Designing a minibinder against an Escherichia coli YhcH/YjgK/YiaL family protein

How does a small helical protein hold on to a surface that is partly oily and partly charged? The site considered here, on a YhcH/YjgK/YiaL family protein from Escherichia coli, combines a helix, a loop and a strand. Hydrophobic side chains lie close to acidic, basic and neutral polar groups. A binder has to cover the former without stranding the latter, since a polar group that gives up water needs another partner in exchange.

Target sequence: MFTSKLNEINKFKFIDRDLLAIIDFSRKLIINCQDTGKYDINEDAFIIIADDYTDAPDKKKWEVHEQYIDIQILLSGREYIGFTNSSMVVEENYLNEKDIAFGSIQSNENILLLEPGELAIFYPGEPHRPLCSKGKRELVKKAIVKVHKRVLDK

Starting minibinder, 68 residues: QEEYDPKRLRKKKAFFAAFAANVKDSGDPKSEKKKERLVKVFDDLKKNGEIYTITFRELFKLFLKAVQ

Predicted starting complex, target first:
Amino acid sequence: MFTSKLNEINKFKFIDRDLLAIIDFSRKLIINCQDTGKYDINEDAFIIIADDYTDAPDKKKWEVHEQYIDIQILLSGREYIGFTNSSMVVEENYLNEKDIAFGSIQSNENILLLEPGELAIFYPGEPHRPLCSKGKRELVKKAIVKVHKRVLDK
Amino acid sequence: QEEYDPKRLRKKKAFFAAFAANVKDSGDPKSEKKKERLVKVFDDLKKNGEIYTITFRELFKLFLKAVQ
Repeated sequence: MFTSKLNEINKFKFIDRDLLAIIDFSRKLIINCQDTGKYDINEDAFIIIADDYTDAPDKKKWEVHEQYIDIQILLSGREYIGFTNSSMVVEENYLNEKDIAFGSIQSNENILLLEPGELAIFYPGEPHRPLCSKGKRELVKKAIVKVHKRVLDK
Repeated sequence: QEEYDPKRLRKKKAFFAAFAANVKDSGDPKSEKKKERLVKVFDDLKKNGEIYTITFRELFKLFLKAVQ
């Protein structure tokens, strides 16, 4: 898991340059349009811009992906995202169909606060629980950039 | 009706703007010519009505070719 401001991420030279290029293209696109929907960038990447509601963490599911890198960008509102170094116990498996599984964790839960203009990167195999609040439902706008892991194969 | 959705044209304009910004940021000595080709491709699509029917994947390929 990695987190940064969207406009400052390019200074981190250890991040794969093709991944950074896709994130920077996504930033330029988002500056010009935040209409909800799916934006296919190229054969390796797409963006979903969505309005959604946060809620109490116990009402939100832990999820994991195996094929796509998951880049969560907050555009407006306030979002807490659970993350962990522990393995997720899979309860609902849609990895073959949709590259997503849902489940639960038993320990080592951490929480990240995103503010507008910040992002978090979740690599394949990293459980996360997005759309959490500190109790009350809040409206957020977010961009989710999906980048296929093959981009990292050099 | 879906093909003439103004929201979809706005998204395609944002796609164009992102490519234009990349050409500007590249520092390439040919950047002005690449921008001219990019503008021409986008204008031609608008004039012939194909901008409403072209997919984002097809649009990406055309823009990428224009800036090579």

All structures here are computed, and every effect on binding is an estimate drawn from them that no experiment has checked.

The binder's first helix supplies most of the starting interface. Its Ala14, Phe15, Ala17, Ala18, Phe19 and Ala21 lie against the target helix that carries Phe25, Lys28, Leu29 and Asn32. Binder Arg10 and Lys11 reach the target's loop and strand, while Asn22 and Asp25 meet target Lys28. From the third helix, Phe60 rests on target Ile41 and Asn42. Each candidate is made from, and compared with, the best design so far, called the parent. Mutations always refer to the binder.

1. Asp25Met underperforms the parent in silico. In the parent, this first-helix aspartate forms a salt bridge with target Lys28, although it also lies near the like charge of target Asp24. Methionine removes both the repulsion and the attraction. The candidate cannot be placed on the target with confidence, so its contacts are unknown, but a reasonable inference is that the salt bridge is worth more than the repulsion costs. Asp25 stays.

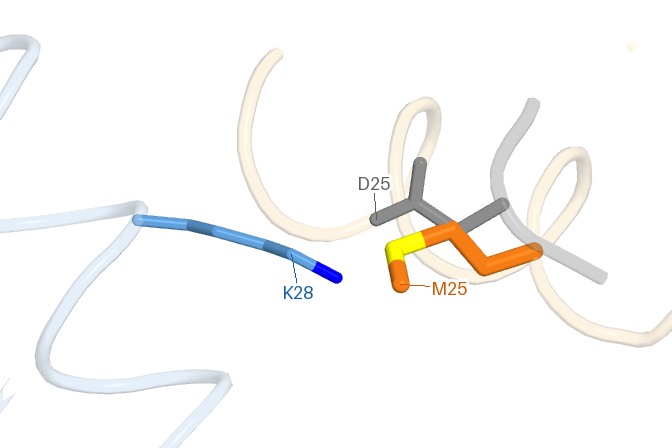
Asp25Met is shown beside target Lys28, with the old side chain in gray, the new one in orange and target residues in blue, as in all the close-ups. Dashes in these pictures mark polar contacts in a single prediction; the description keeps to bonds found in a majority of the models.

2. Lys7Arg leaves predicted affinity about the same. Lys7, early in the first helix, only grazes Asp35 and Thr36 of the target loop, and arginine only grazes Asp35. The positive charge is conserved and neither side chain engages firmly, which may be why the exchange matters so little. The parent is kept.

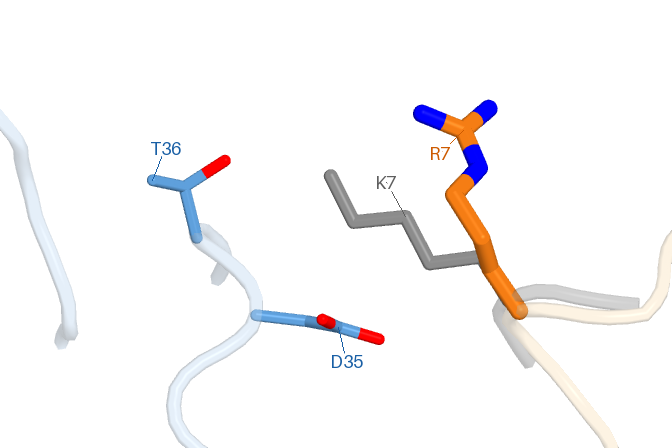
Lys7Arg is shown with target Asp35 and Thr36.

3. With Arg10Gln, the modelled interaction gets weaker. Arg10, about a turn further along the helix, forms a salt bridge with target Asp35. Glutamine can donate hydrogen bonds, but it is shorter and uncharged, and no reliable pose emerges for this candidate. Loss of the charge pair is the likely cause, and the mutation is dropped.

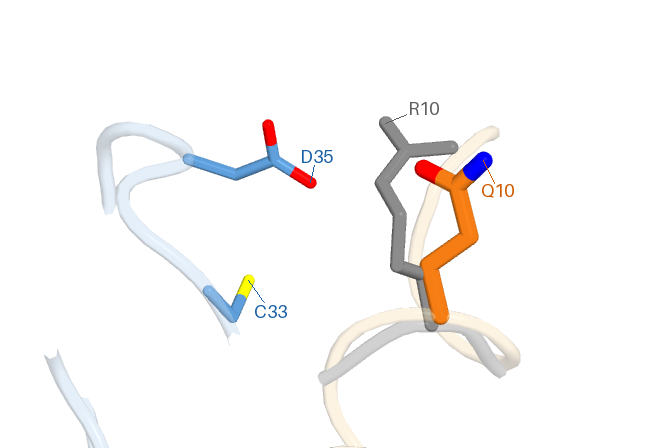
Arg10Gln is shown with target Cys33 and Asp35.

4. Asn22Tyr and Arg57Asn together come out far behind in the prediction. In the parent, Asn22 of the first helix hydrogen-bonds to target Lys28, and Arg57 of the third helix lightly brushes target Asp40, Asn42 and Glu43. One mutation puts a bulky ring in place of a small amide, while the other withdraws a positive charge from an acidic neighborhood. Either could do harm, and the modelled complex is too uncertain to separate them. Neither is kept.

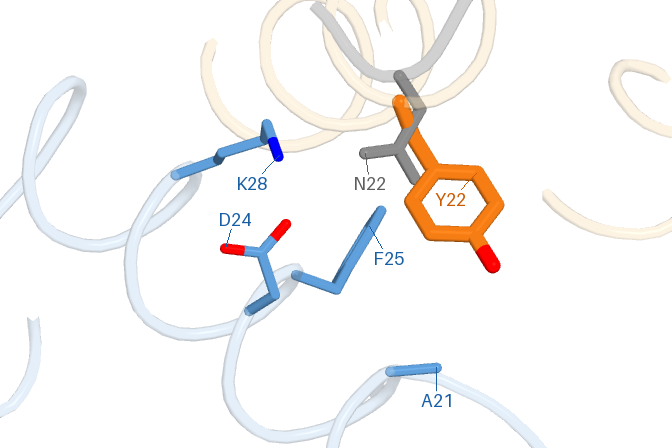
Asn22Tyr is shown with target Ala21, Asp24, Phe25 and Lys28.

5. For Pro6Glu combined with Asn22Thr, the predicted effect is positive. Position 6 has no steady contact with the target as either proline or glutamate. Thr22 gives up the hydrogen bond to target Lys28 and only skims that residue and target Phe25. Elsewhere, binder Phe56 now packs against target Tyr39 and Asp40, while binder Phe15 loses touch with target Leu29. The binder may be settling a little differently, with its third helix better engaged, but the gain cannot be assigned to either mutation alone. This candidate becomes the parent.

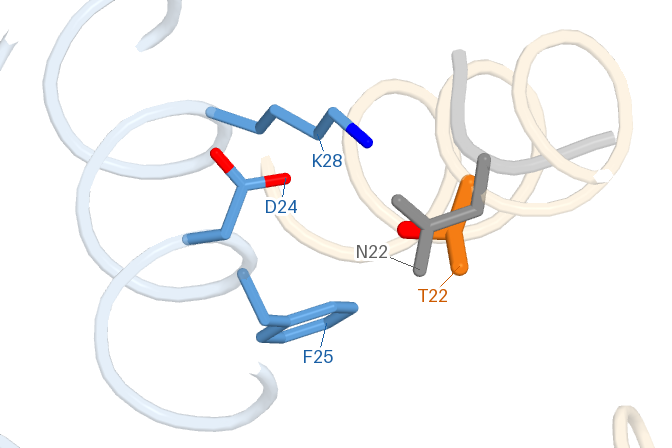
Asn22Thr is shown with target Asp24, Phe25 and Lys28.

6. Predicted affinity decreases sharply with Ala17Asp and Asp25Trp. Ala17, in the first helix, sits against target Asn32, whereas aspartate hardly reaches it. Trp25 finds no lasting partner, so the salt bridge to target Lys28 disappears with nothing in its place. Target Phe25 also gains contact with binder Thr22 and loses it with binder Phe19. The result agrees with candidate 1 in suggesting that Asp25 is useful, although Ala17Asp may account for some or much of the loss. Both mutations are discarded.

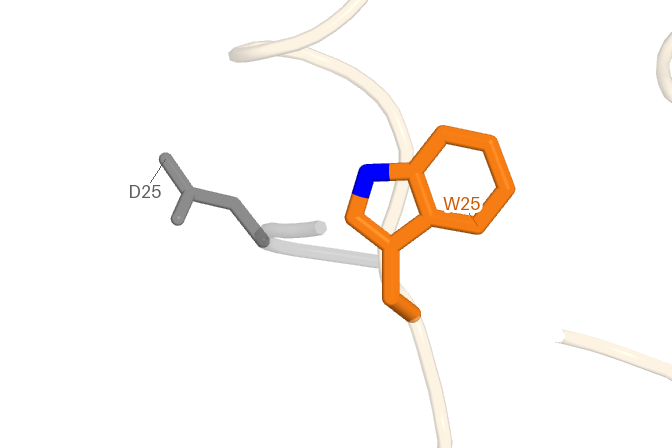
Asp25Trp is shown with the old binder laid onto the new pose and no target residue near enough to be drawn.

7. Ala18Phe underperforms by a wide margin in silico. Ala18 lies in the middle of the first helix's binding face, with its methyl group against target Phe25, Lys28 and Leu29. A larger hydrophobic group can bury more surface only if there is room for it. The phenylalanine variant has no dependable pose, and the likeliest reading is that its ring would hold the two helices apart. Alanine remains.

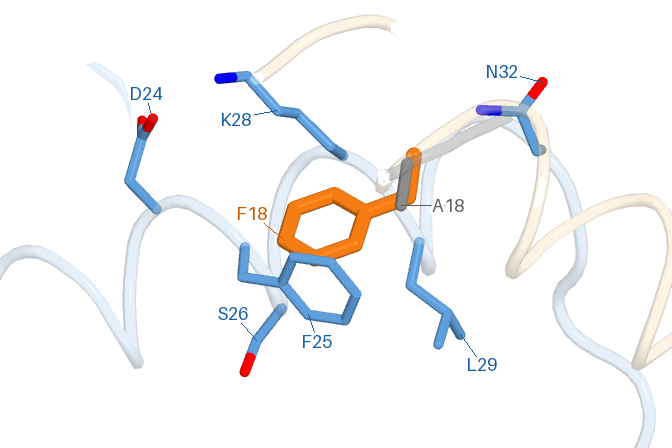
Ala18Phe, laid onto the parent's pose, is shown with target Asp24, Phe25, Ser26, Lys28, Leu29 and Asn32.

8. The predicted effect of Arg57Tyr is strongly negative. In the present parent, Arg57 makes only glancing contact with target Asp40 and Asn42, yet with tyrosine the binder can no longer be positioned convincingly. Such slight contacts do not explain so large a loss. Attraction to the nearby acidic groups, which acts without close packing, is one possibility. The parent stands.

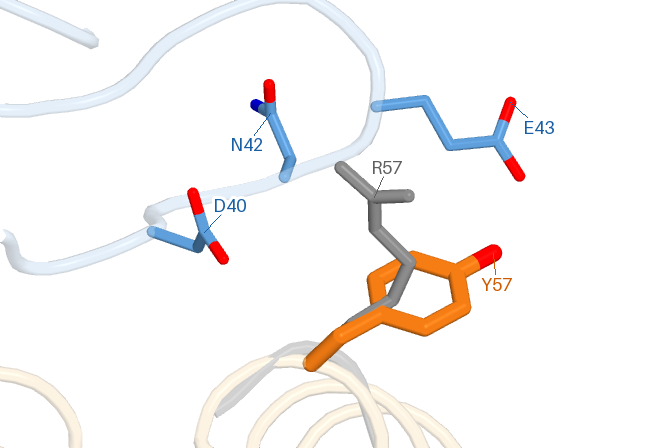
Arg57Tyr, laid onto the parent's pose, is shown with target Asp40, Asn42 and Glu43.

9. Thr22Ser comes out behind in the prediction. Serine keeps the hydroxyl, lacks the methyl group, and skims target Phe25 and Lys28 just as threonine does. The differences appear further away: binder Lys11 loses its hydrogen bond to the backbone of target Thr36, and binder Phe56 leaves target Tyr39, while binder Phe15 picks up target Ile41. Threonine's branched shape may help set how the binder lies, though the local contacts do not show this. Thr22 is retained.

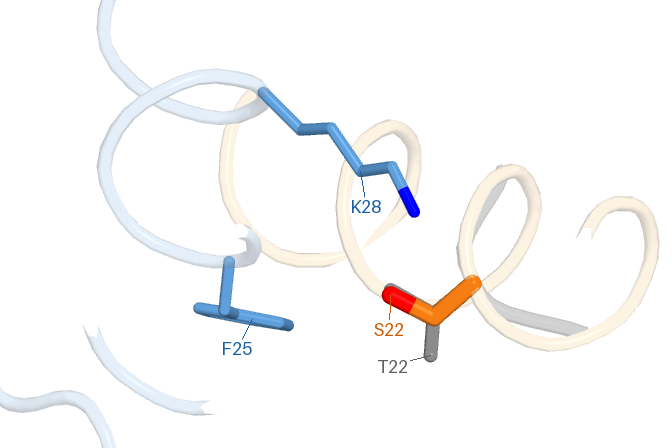
Thr22Ser is shown with target Phe25 and Lys28.

10. Lys7Phe with Phe56Asn finishes roughly level with the parent in the prediction. Phe7 packs against target Asp35, which lysine only grazed. In the third helix, Asn56 keeps just a trace of phenylalanine's contact with target Tyr39 and Asp40. Binder Phe15 regains target Leu29 and binder Phe60 reaches target Phe25, while binder Ala14 loses the contact it has in the parent with target Cys33. Gains and losses may cancel, so neither mutation is shown to be neutral by itself. The pair is not carried forward.

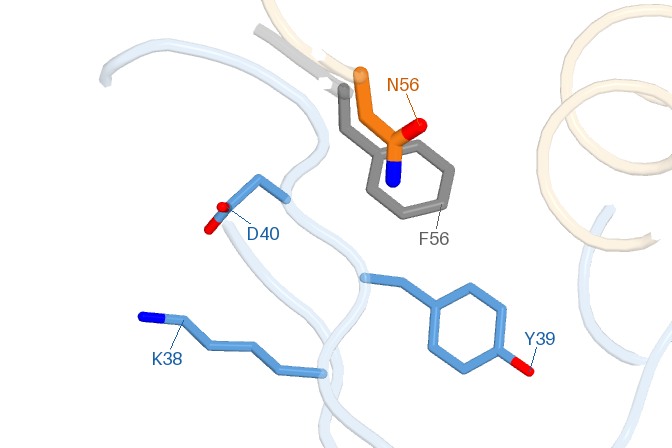
Phe56Asn is shown with target Lys38, Tyr39 and Asp40.

11. Predicted affinity decreases with Arg10Asn. The short, neutral amide loses the salt bridge to target Asp35 and merely brushes target Cys33. Binder Phe56 also slips off target Tyr39. Glutamine and asparagine have now both fallen short at this position, which suggests that it needs arginine's charge, its reach, or both. Arg10 stays.

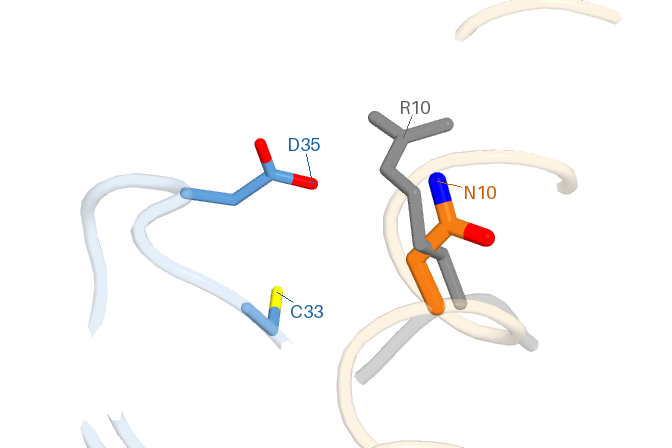
Arg10Asn is shown with target Cys33 and Asp35.

12. Phe15Glu makes the modelled interaction much weaker. In the parent, this first-helix ring packs on target Phe25, in a hydrophobic area that includes target Leu29 and Ile41. Glutamate would take away the aromatic contact and bring a charge to a place where shedding its water is probably costly. This remains an inference, because the variant's placement is uncertain. Phenylalanine is kept.

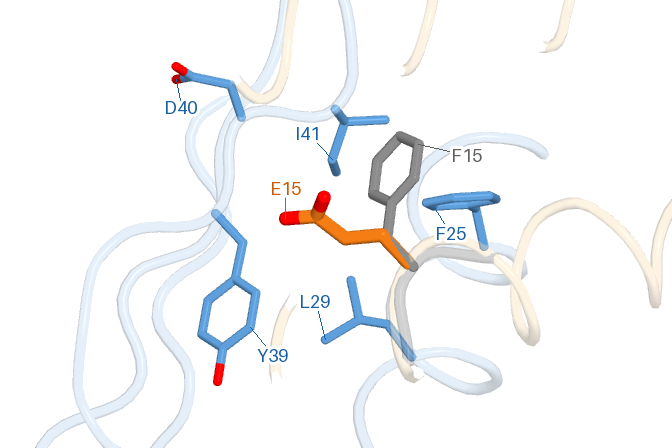
Phe15Glu, laid onto the parent's pose, is shown with target Phe25, Leu29, Tyr39, Asp40 and Ile41.

13. Arg57Leu falls far behind the parent in the prediction. The arginine's light touch on target Asp40 and Asn42 is again all that the parent shows, and leucine yields no trustworthy complex. Aromatic and aliphatic replacements have each done badly alone, as has asparagine in combination. All remove the positive charge, which supports an electrostatic role, although a role in the binder's own fold is also possible. Arg57 is retained.

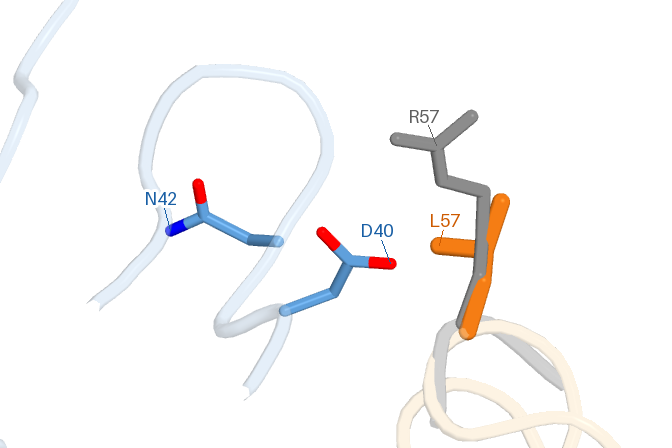
Arg57Leu, laid onto the parent's pose, is shown with target Asp40 and Asn42.

14. With Ala14Leu and Phe19Tyr, predicted affinity decreases greatly. Both positions belong to the first helix, where Ala14 fits against target Asn32 and Cys33, and Phe19 against target Phe25. Leucine may crowd a close approach, and tyrosine may push a hydroxyl into nonpolar surroundings. With no credible pose and no test of either mutation alone, the cause stays open. The parent is unchanged.

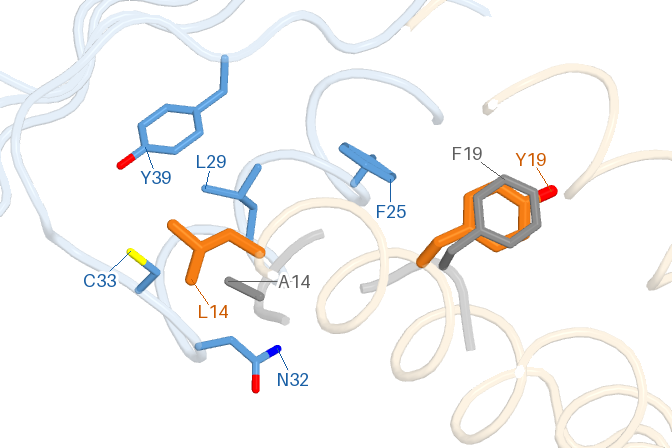
Ala14Leu and Phe19Tyr are shown with target Phe25, Leu29, Asn32, Cys33 and Tyr39.

15. Ala18Leu has a large negative effect on predicted binding. Leucine is smaller than phenylalanine and favors helices, but it too leaves the binder without a well-defined position on the target. Since both larger hydrophobic residues do so poorly, the space against target Phe25, Lys28 and Leu29 appears to admit little more than a methyl group. Ala18 stays.

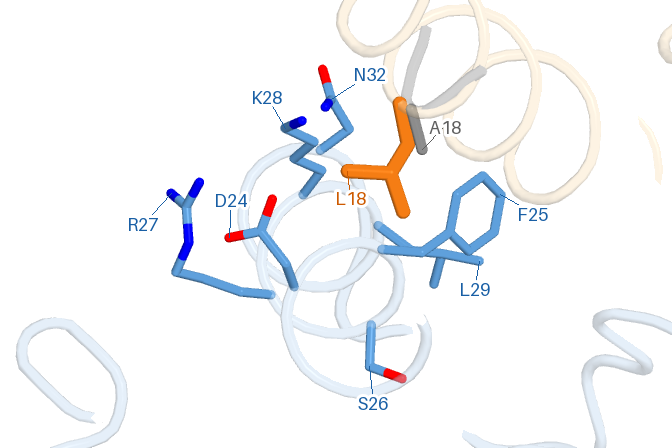
Ala18Leu, laid onto the parent's pose, is shown with target Asp24, Phe25, Ser26, Arg27, Lys28, Leu29 and Asn32.

16. Lys11Gln outperforms the parent by a wide margin in silico. Lys11, in the first helix, packs on target Asp35 and Tyr39 and hydrogen-bonds to the backbone of target Thr36. Glutamine preserves all of this and adds a hydrogen bond to Tyr39. Binder Lys7 also now forms hydrogen bonds with both the backbone and the side chain of Thr36. An amide can donate and accept hydrogen bonds and is cheaper to bury than a charge, which plausibly suits this junction of loop and strand. The mutation is adopted.

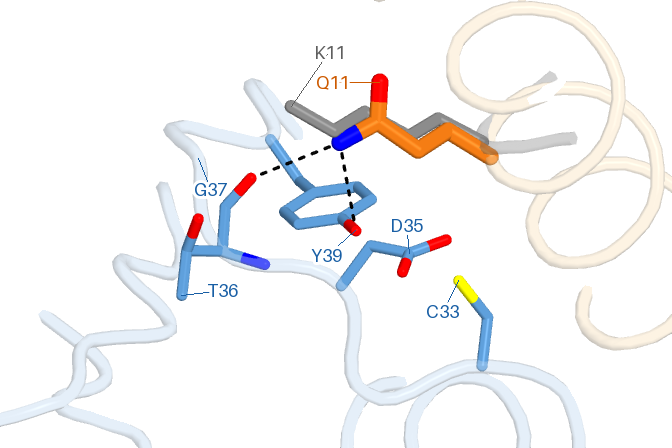
Lys11Gln is shown with target Cys33, Asp35, Thr36, Gly37 and Tyr39.

The best design overall is candidate 16, which carries Pro6Glu, Lys11Gln and Asn22Thr. It comes out far ahead of the starting design in the prediction, and its interface is modelled with confidence.

Final sequence: QEEYDEKRLRQKKAFFAAFAATVKDSGDPKSEKKKERLVKVFDDLKKNGEIYTITFRELFKLFLKAVQ

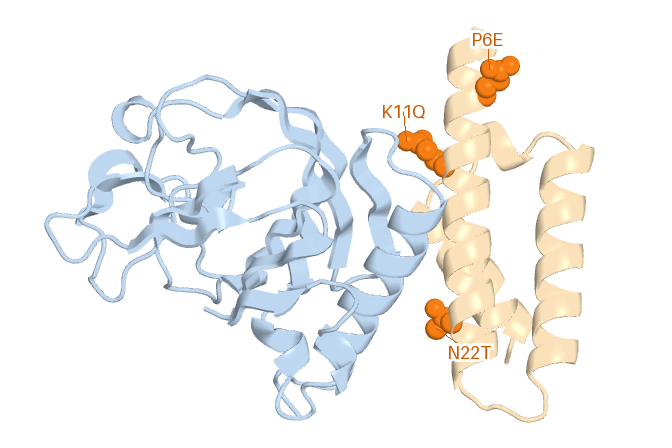
The whole final complex is shown with the target in pale blue, the binder in pale orange and the side chains that differ from the start as orange spheres.

What, then, does this target want? Against its helix, the predictions favor small and aromatic residues side by side: alanine at binder position 18, where the helices approach closely, and phenylalanine at 15, on target Phe25. Ala14, Ala17 and Phe19 are sensible to keep, though they were changed only in pairs of mutations. Threonine is preferred to serine at 22. Phe56 and Phe60 cover the target from Tyr39 to Asn42, but Phe56 may be replaceable and Phe60 was never varied.

Around this core, the predictions favor well-matched polar groups: Arg10 for target Asp35, Asp25 for target Lys28, and a neutral glutamine at 11 for target Thr36 and Tyr39, supported by Lys7. They also favor Arg57 near target Asp40, despite its faint contacts. The changes they argue against are added bulk at 18, an acidic group at 15, and removal of the charges at 10, 25 or 57.